Designing a minibinder for a Grimontia marina helix-turn-helix protein

The target is a helix-turn-helix protein from Grimontia marina, possibly a single domain of it.

Target sequence: MDPIVVYLKAVRRQMGYTQQQVAALCPELSLKTLGRIESGETSMTIKHLRQLMDCYKLTLADVADGERQQRRLVTEDVRAAICKLPERYYSTFISLIELIAKEKAER

Starting binder: MSKKEFAEELAAAIMLFGLAGIFGLSRREAIRLVEKYVEKNPRLKRTFREYLRRNPGISPFSAFRFAIEYLAEND

Modelled complex:
Amino acid sequence: MDPIVVYLKAVRRQMGYTQQQVAALCPELSLKTLGRIESGETSMTIKHLRQLMDCYKLTLADVADGERQQRRLVTEDVRAAICKLPERYYSTFISLIELIAKEKAER
Amino acid sequence: MSKKEFAEELAAAIMLFGLAGIFGLSRREAIRLVEKYVEKNPRLKRTFREYLRRNPGISPFSAFRFAIEYLAEND
């Protein structure tokens, strides 16, 4: 899922809004469309993004920071965590990766 | 199963939950994968579900880091 969508979903939840409440505040963003955006079933347009920004009172700088935090957390912190795994658990780690790869291939 | 072995298996289950999310599975998909992984150990399955209930907003990375740090500290 797009990191910007992940961030915006987190902001909605932090503010305590339901999808229905957000759709009521966004004249050109229906409840159905918001649900599909947040589930990843459809891509968010720039028009959708601007309405959500207005609703949540976010600037483009806020969204860029939110996206950067999502990307940085996944990349840098994952690398650091893997370095801490004791060698005796490497085979376990590899087997878990293989389970995930298999699950993804079956979708 | 010893207390240590159980804790290590729980850490592995939590690591799988975190890794699944990091690699793009949805939260629901990650939970299903973990429950399949522990399906032959009902106590472990219950304990994993309780972990998620007590940590409802835990991110995939936070779960992954927790599991690795637990294993590192108990090695």
């Amino acid at each position: 899922m797009d990191p910007i969508v992940v961030y915006l979903k987190a902001v909605r939840r932090q503010m305590g809004y339901t999808q229905q409440q957000v759709a009521a505040l966004c004249p050109e963003l229906s409840l159905k469309t918001l649900g599909r955006i947040e589930s990843g079933e459809t891509s968010m347009t720039i028009k959708h993004l601007r309405q959500l920004m207005d609703c949540y009172k976010l600037t483009l700088a806020d969204v860029a920071d939110g996206e950067r935090q999502q990307r940085r957390l996944v990349t840098e912190d994952v690398r650091a965590a893997i370095c801490k795994l004791p060698e005796r658990y490497y085979s376990t780690f590899i087997s878990l990766i293989e389970l995930i790869a298999k699950e993804k291939a079956e979708r | 199963m010893s207390k240590k072995e159980f804790a290590e298996e729980l850490a592995a289950a939590i690591m799988l939950f975190g890794l699944a999310g990091i690699f793009g599975l949805s939260r629901r998909e990650a939970i299903r994968l973990v429950e399949k992984y522990v399906e032959k150990n009902p106590r472990l399955k219950r304990t994993f579900r309780e972990y998620l209930r007590r940590n409802p907003g835990i991110s995939p990375f936070s779960a992954f880091r927790f599991a690795i740090e637990y294993l590192a500290e108990n090695d």

All structures and binding effects described here are computed predictions, and none has been measured.

Q: Step 1 makes the binder mutations Y51F and L52V in helix 3, and S59T in a loop. What happens?

A: Predicted binding is unchanged. Positions 51 and 52 have no steady contact with the target before or after. T59 newly rests against the target's Y7 and Q69, while binder E29 stops packing against target R107. The starting design remains the current lead.

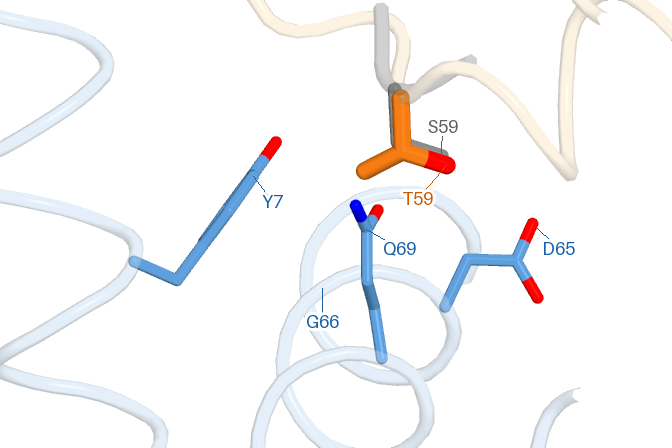
S59T near target Y7 and Q69, with the old side chain gray, the new one orange and target residues blue. The close-ups each come from a single predicted structure, whose polar contacts are dashed; a bond that most other predictions lack is treated as absent in the text.

Q: How do F61Y and E69I, both in helix 4, fare in step 2?

A: The variant ranks far worse and has no reliable docked structure. In the lead, F61 lies against the target's L73, D77 and V78, and E69 forms a salt bridge with target K84. Tyrosine adds a hydroxyl to a partly greasy contact, and isoleucine cannot pair with lysine. Either could be responsible, and neither is kept.

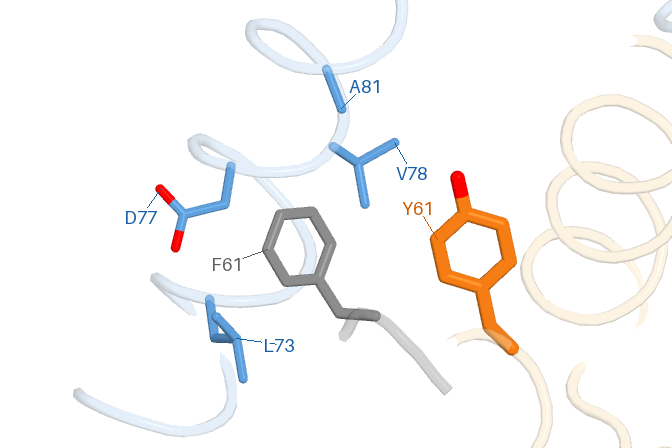
F61Y laid onto the lead's pose, with target L73, D77, V78 and A81.

Q: Step 3 pairs I22L in helix 1 with E69R. What is the result?

A: The pair is predicted to weaken binding greatly, and the model cannot place the binder with confidence. I22 normally touches the target's V78, which leucine's different branching may fit less well. Arginine at 69 would face target K84 with a like charge, a plausible source of repulsion. Both are dropped.

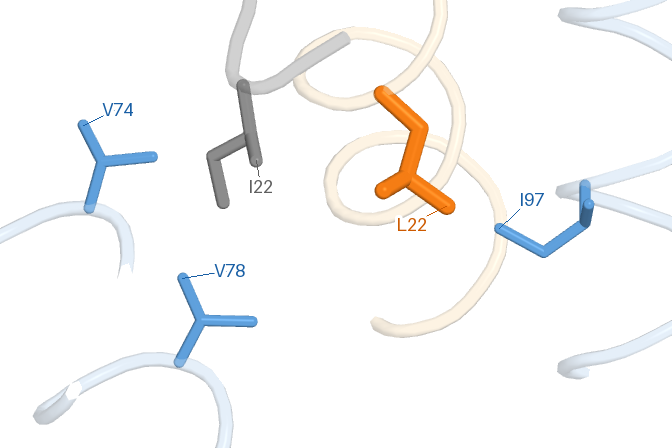
I22L laid onto the lead's pose, with target V74, V78 and I97.

Q: What comes of L16M in helix 1 and E29S in helix 2 in step 4?

A: Predicted binding is much reduced, so the lead stands. L16 sits against the target's L96 and I100, whereas M16 touches L96 and L99, and binder L19 loses target I97. Serine, short and uncharged, gives up the packing and salt bridge that E29 makes with target R107. The cost could come from the rearranged hydrophobic contacts, the lost charge pair or both.

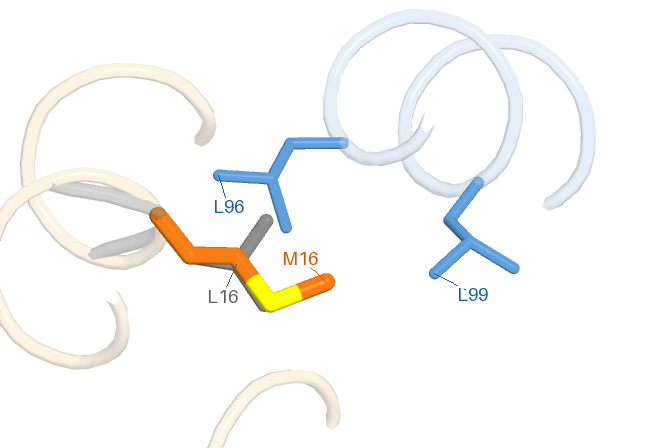
L16M with target L96 and L99, the old binder laid onto the new pose.

Q: Step 5 combines L16F with L71M in helix 4 and D75E at the binder's end. How does it rank?

A: Far worse, with no dependable pose, and it is set aside. Phenylalanine brings a rigid ring to where L16 meets target L96 and I100. The other mutations alter L71, which leans on target Y89, and D75, which touches target P86 and pairs with R88. All three preserve the broad chemistry, so shape or reach may be the trouble.

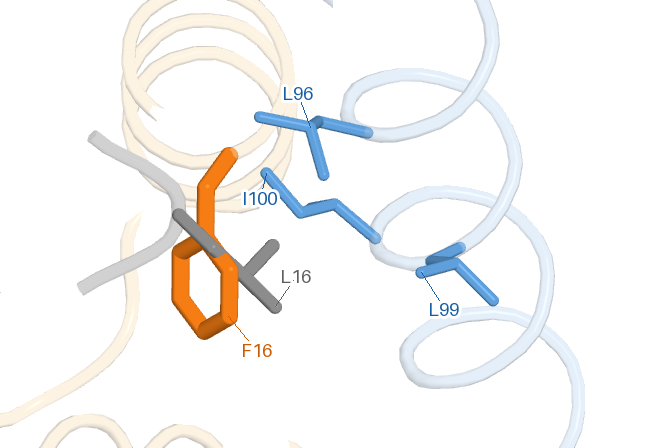
L16F laid onto the lead's pose, with target L96, L99 and I100.

Q: What do L16E and F23L, both in helix 1, do in step 6?

A: They rank far below the lead and yield no trustworthy complex. Glutamate would put a charge against the target's nonpolar L96 and I100, which is usually costly. Leucine also shrinks the side chain that covers target I97 and I100 from position 23. The charge is the likelier culprit, though this step cannot separate the two. Neither is retained.

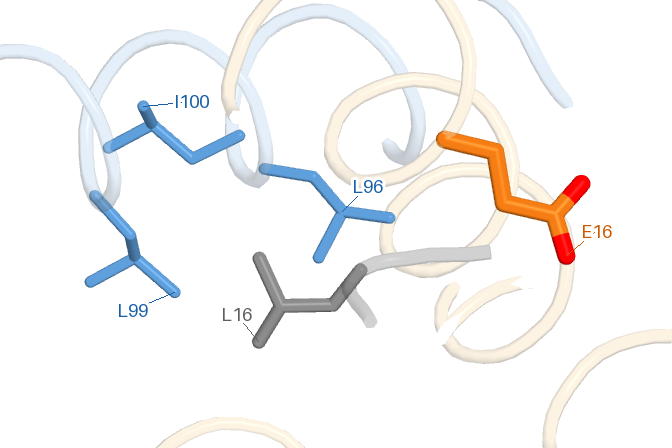
L16E laid onto the lead's pose, with target L96, L99 and I100.

Q: Where do L16Y and F61M leave the design in step 7?

A: Predicted binding falls sharply, the binder's placement is uncertain, and the lead stays. Tyrosine may be too bulky for the spot beside target L96 and I100, while methionine removes the flat ring lying on target L73, D77 and V78. Every replacement of L16 has ranked far worse, which suggests a snug site, although each came with other mutations.

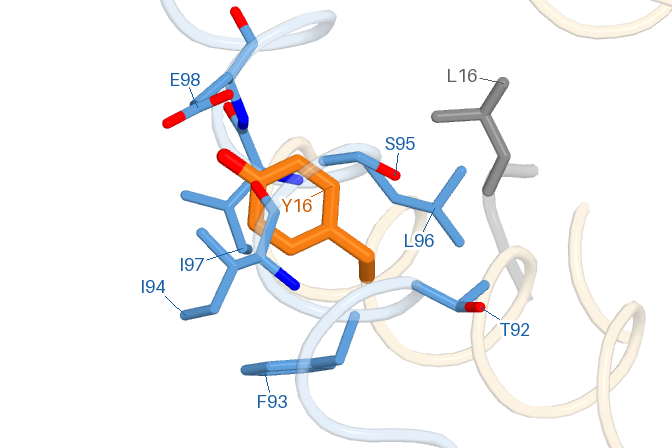
L16Y laid onto the lead's pose, with target residues T92 through E98.

Q: Step 8 introduces A20P in helix 1, L33R in helix 2 and F61I. What follows?

A: This variant ranks far worse, lacks a credible pose and is discarded. A20 and L33 both touch the target's I100, and L33 also reaches E103. Proline tends to disrupt a helix, arginine brings charge to a largely nonpolar contact, and isoleucine offers less surface than F61 to target D77 and V78. Any of these could contribute.

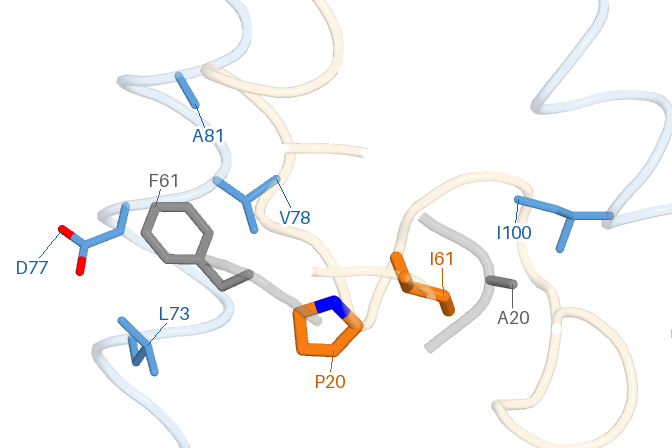
F61I and A20P laid onto the lead's pose, with target L73, D77, V78, A81 and I100.

Q: In step 9, what is the effect of I68L in helix 4 together with D75N?

A: They are predicted to weaken binding substantially and are not adopted. L68 keeps the isoleucine's contacts with target A81 and L85 but loses K84. N75 trades the salt bridge with target R88 for a backbone hydrogen bond and leaves P86. The whole binder shifts, taking F64 off target I82 and F93 and breaking the bridge from E69 to target K84. Modest chemical changes appear able to unseat helix 4.

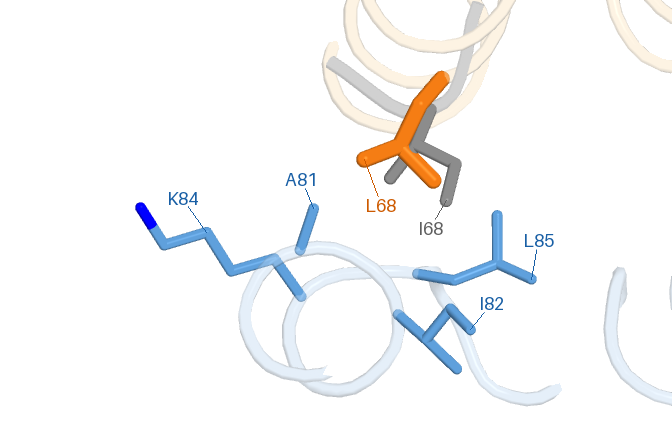
I68L with target A81, I82, K84 and L85.

Q: Step 10 brings F23M together with K36R in helix 2. How does the design respond?

A: Predicted binding is improved. M23 retains the phenylalanine's contacts with target I97 and I100 and the backbone hydrogen bond to K104. K36 has no steady partner, but R36 forms a salt bridge with target E103, perhaps helped by arginine's broad charged tip. Binder L19 and L25 now also reach target I100, and L25 reaches R107. A flexible methionine may let these neighbors settle closer, though the credit belongs to the pair. This variant becomes the current lead.

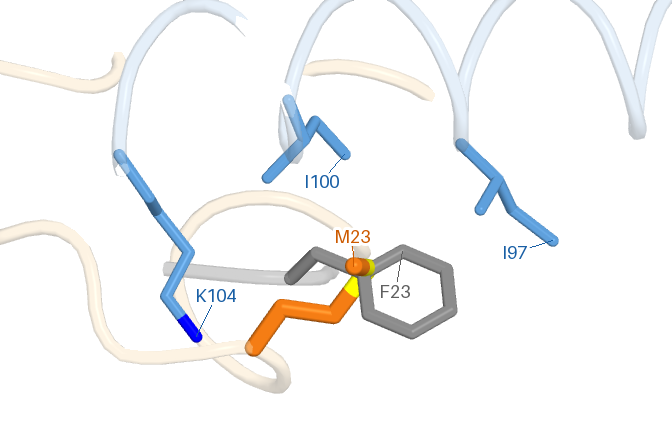
F23M with target I97, I100 and K104.

Q: What happens when step 11 applies L19A in helix 1 and R36M?

A: The design ranks far worse, and no convincing complex emerges. L19 spans the target's F93, I97 and I100, a patch that alanine is probably too small to cover. Methionine also removes the charge that pairs R36 with target E103. The step 10 design stays in front.

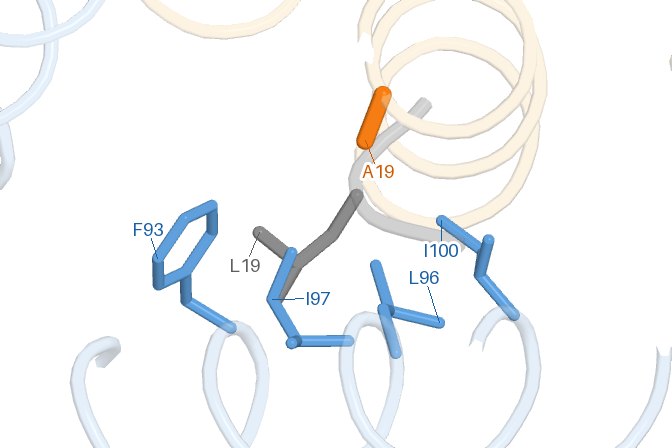
L19A with target F93, L96, I97 and I100.

Q: How about L19V and I22F in step 12?

A: Predicted binding is greatly reduced, and both are rejected. V19 holds on to target I100 but no longer reaches F93 or I97, while F22 still touches V78. Contacts shuffle elsewhere: binder M15 gains target F93, and L16 and L33 gain L99, but L25 loses E103 and R107, and Y37 loses L99. As with alanine, too little bulk at 19 is a reasonable explanation, though the ring at 22 may share the blame.

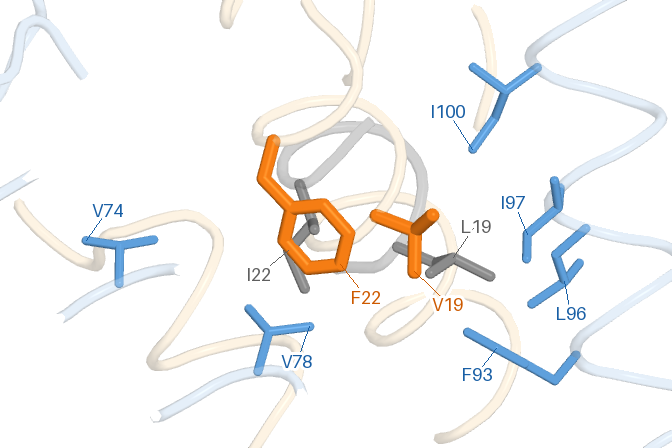
L19V and I22F with target V78, F93, I97 and I100.

Q: Step 13 makes E8Q and A12I in helix 1, and R65K in helix 4. What is the outcome?

A: The variant ranks better. A12 only grazes target T92 and L96, whereas the larger I12 packs against Y89 and T92, probably filling unused space. Q8 keeps the hydrogen bond to target Y89 but gives up packing on it and the salt bridge to R88. K65 just brushes target K84, where R65 has no steady contact. Binder K4 is no longer near the like charge of target R88, and L33 loses target E103. I12 is an appealing explanation but is not tested alone. All three mutations pass into the new current lead.

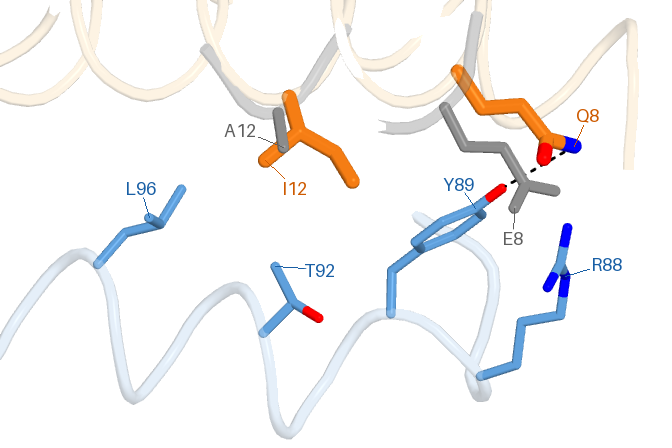
E8Q and A12I with target R88, Y89, T92 and L96.

Q: What do M23W and R36L bring in step 14?

A: They are predicted to weaken binding, so the lead is unchanged. W23 makes the same contacts as methionine with target I97, I100 and K104, but binder L19 loses I97 and L25 loses I100, hinting that the large ring crowds them. L36 has no steady contact, and the bridge to target E103 is gone. Like step 11, this fits a useful role for R36 without proving it.

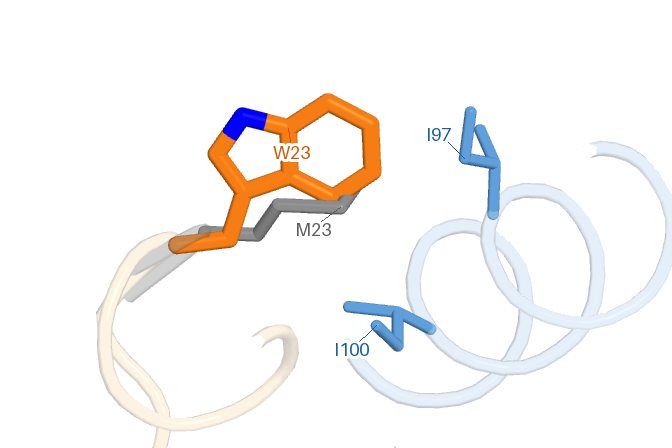
M23W with target I97 and I100.

Q: Step 15 tries L52V with E69D. Where does it land?

A: It ranks about level with the lead, which is retained. Position 52 still makes no steady contact, and the shorter D69 preserves the salt bridge to target K84. Binder L25 loses target I100 at no evident cost. Set beside the isoleucine and arginine variants, this suggests that negative charge matters more than length at 69.

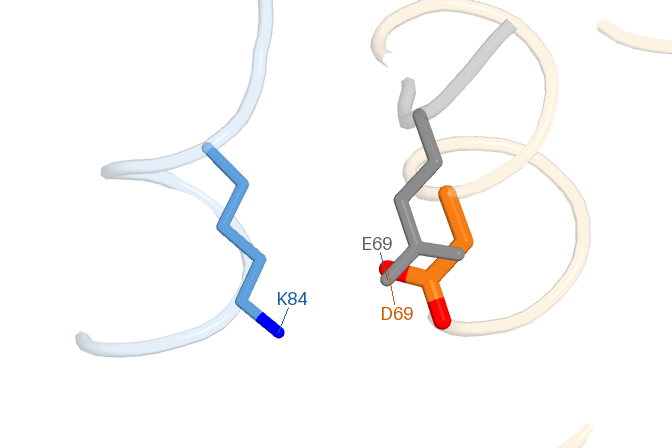
E69D with target K84.

Q: What results from L19Y and M23E, with R32G in helix 2, in step 16?

A: Predicted binding is about the same. Y19 covers target F93, I97 and I100 as leucine does, so this site seems to tolerate a larger residue more readily than a smaller one. E23 loses target I97 but keeps I100 and the backbone hydrogen bond to K104, and adds a salt bridge with that lysine. Position 32 has no steady contact either way. Binder M15 gains target F93, and L25 loses I100. Gains and losses may cancel, and none of the mutations is carried forward.

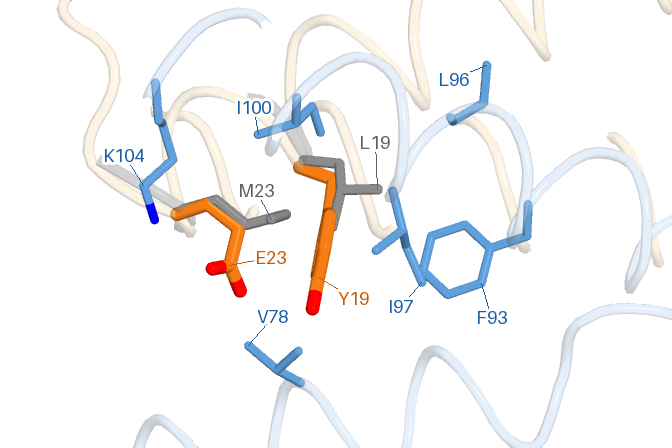
L19Y and M23E with target F93, I97, I100 and K104.

Q: Step 17 joins S59T and E69D. How do they perform together?

A: The ranking hardly moves, and the lead stays. D69 again pairs with target K84. T59, replacing a serine with no steady contact, only skims target M1. Its partners differ from those in step 1, which suggests that this loop position has no settled role in the interface.

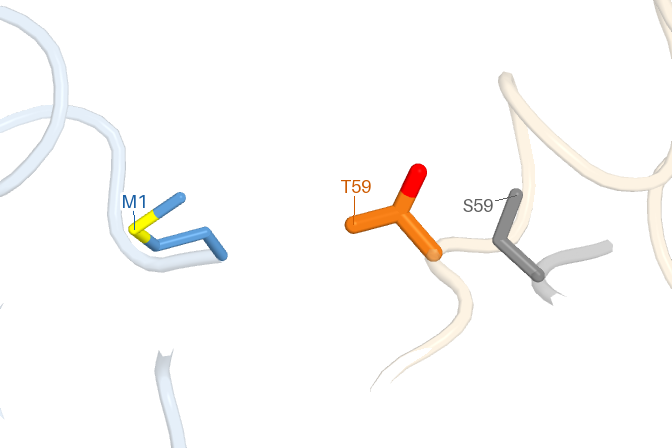
S59T with target M1.

Q: And K3E in helix 1 with T47D in helix 3, in step 18?

A: Predicted binding is essentially unchanged. Neither position has a steady target contact before or after, so the added negative charges probably have nothing to engage. They are not kept.

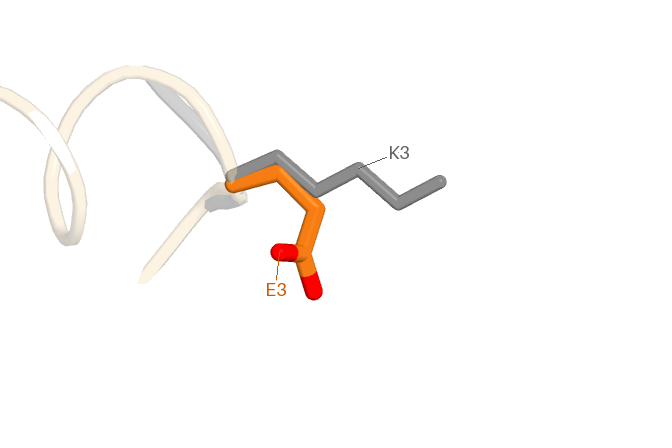
K3E, with no target residue close enough to be drawn.

Q: Which design is best overall?

A: The step 13 design, carrying E8Q, A12I, F23M, K36R and R65K. It ranks better than the start, and its interface is predicted with confidence.

Final binder: MSKKEFAQELAIAIMLFGLAGIMGLSRREAIRLVERYVEKNPRLKRTFREYLRRNPGISPFSAFKFAIEYLAEND

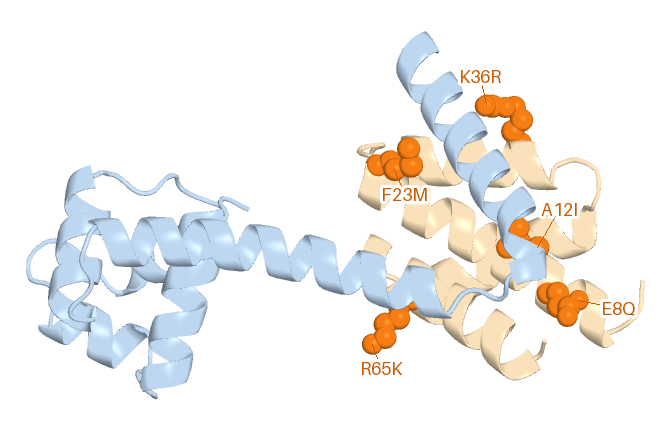
The final complex, with the target pale blue, the binder pale orange and side chains that differ from the start as orange spheres.

Q: What does this target want from a binder?

A: The predictions favor close-fitting hydrophobic cover for the target's F93, L96, I97, L99 and I100, supplied by binder M15, L16, L19, A20, M23, L25, L33 and Y37. Leucine is favored at 16, a side chain at least as large as leucine at 19, and methionine at 23, where glutamate is tolerated in combination. Binder I12 and L71 pack against target Y89, with Q8 adding a hydrogen bond. Binder I22, F61, F64 and I68 cover the neighboring stretch from target D77 to L85, where the original side chains are the safest choice.

Around this core, the predictions favor complementary charges: binder E29 for target R107, R36 for E103, either acid at 69 for K84, and D75 for R88. They argue against replacing L16 or F61, shrinking 19, putting proline in helix 1 or removing those charge pairs, while changes at binder positions 3, 47, 51, 52 and 59 make little difference. Because mutations always come in groups here, each single-position preference remains an inference.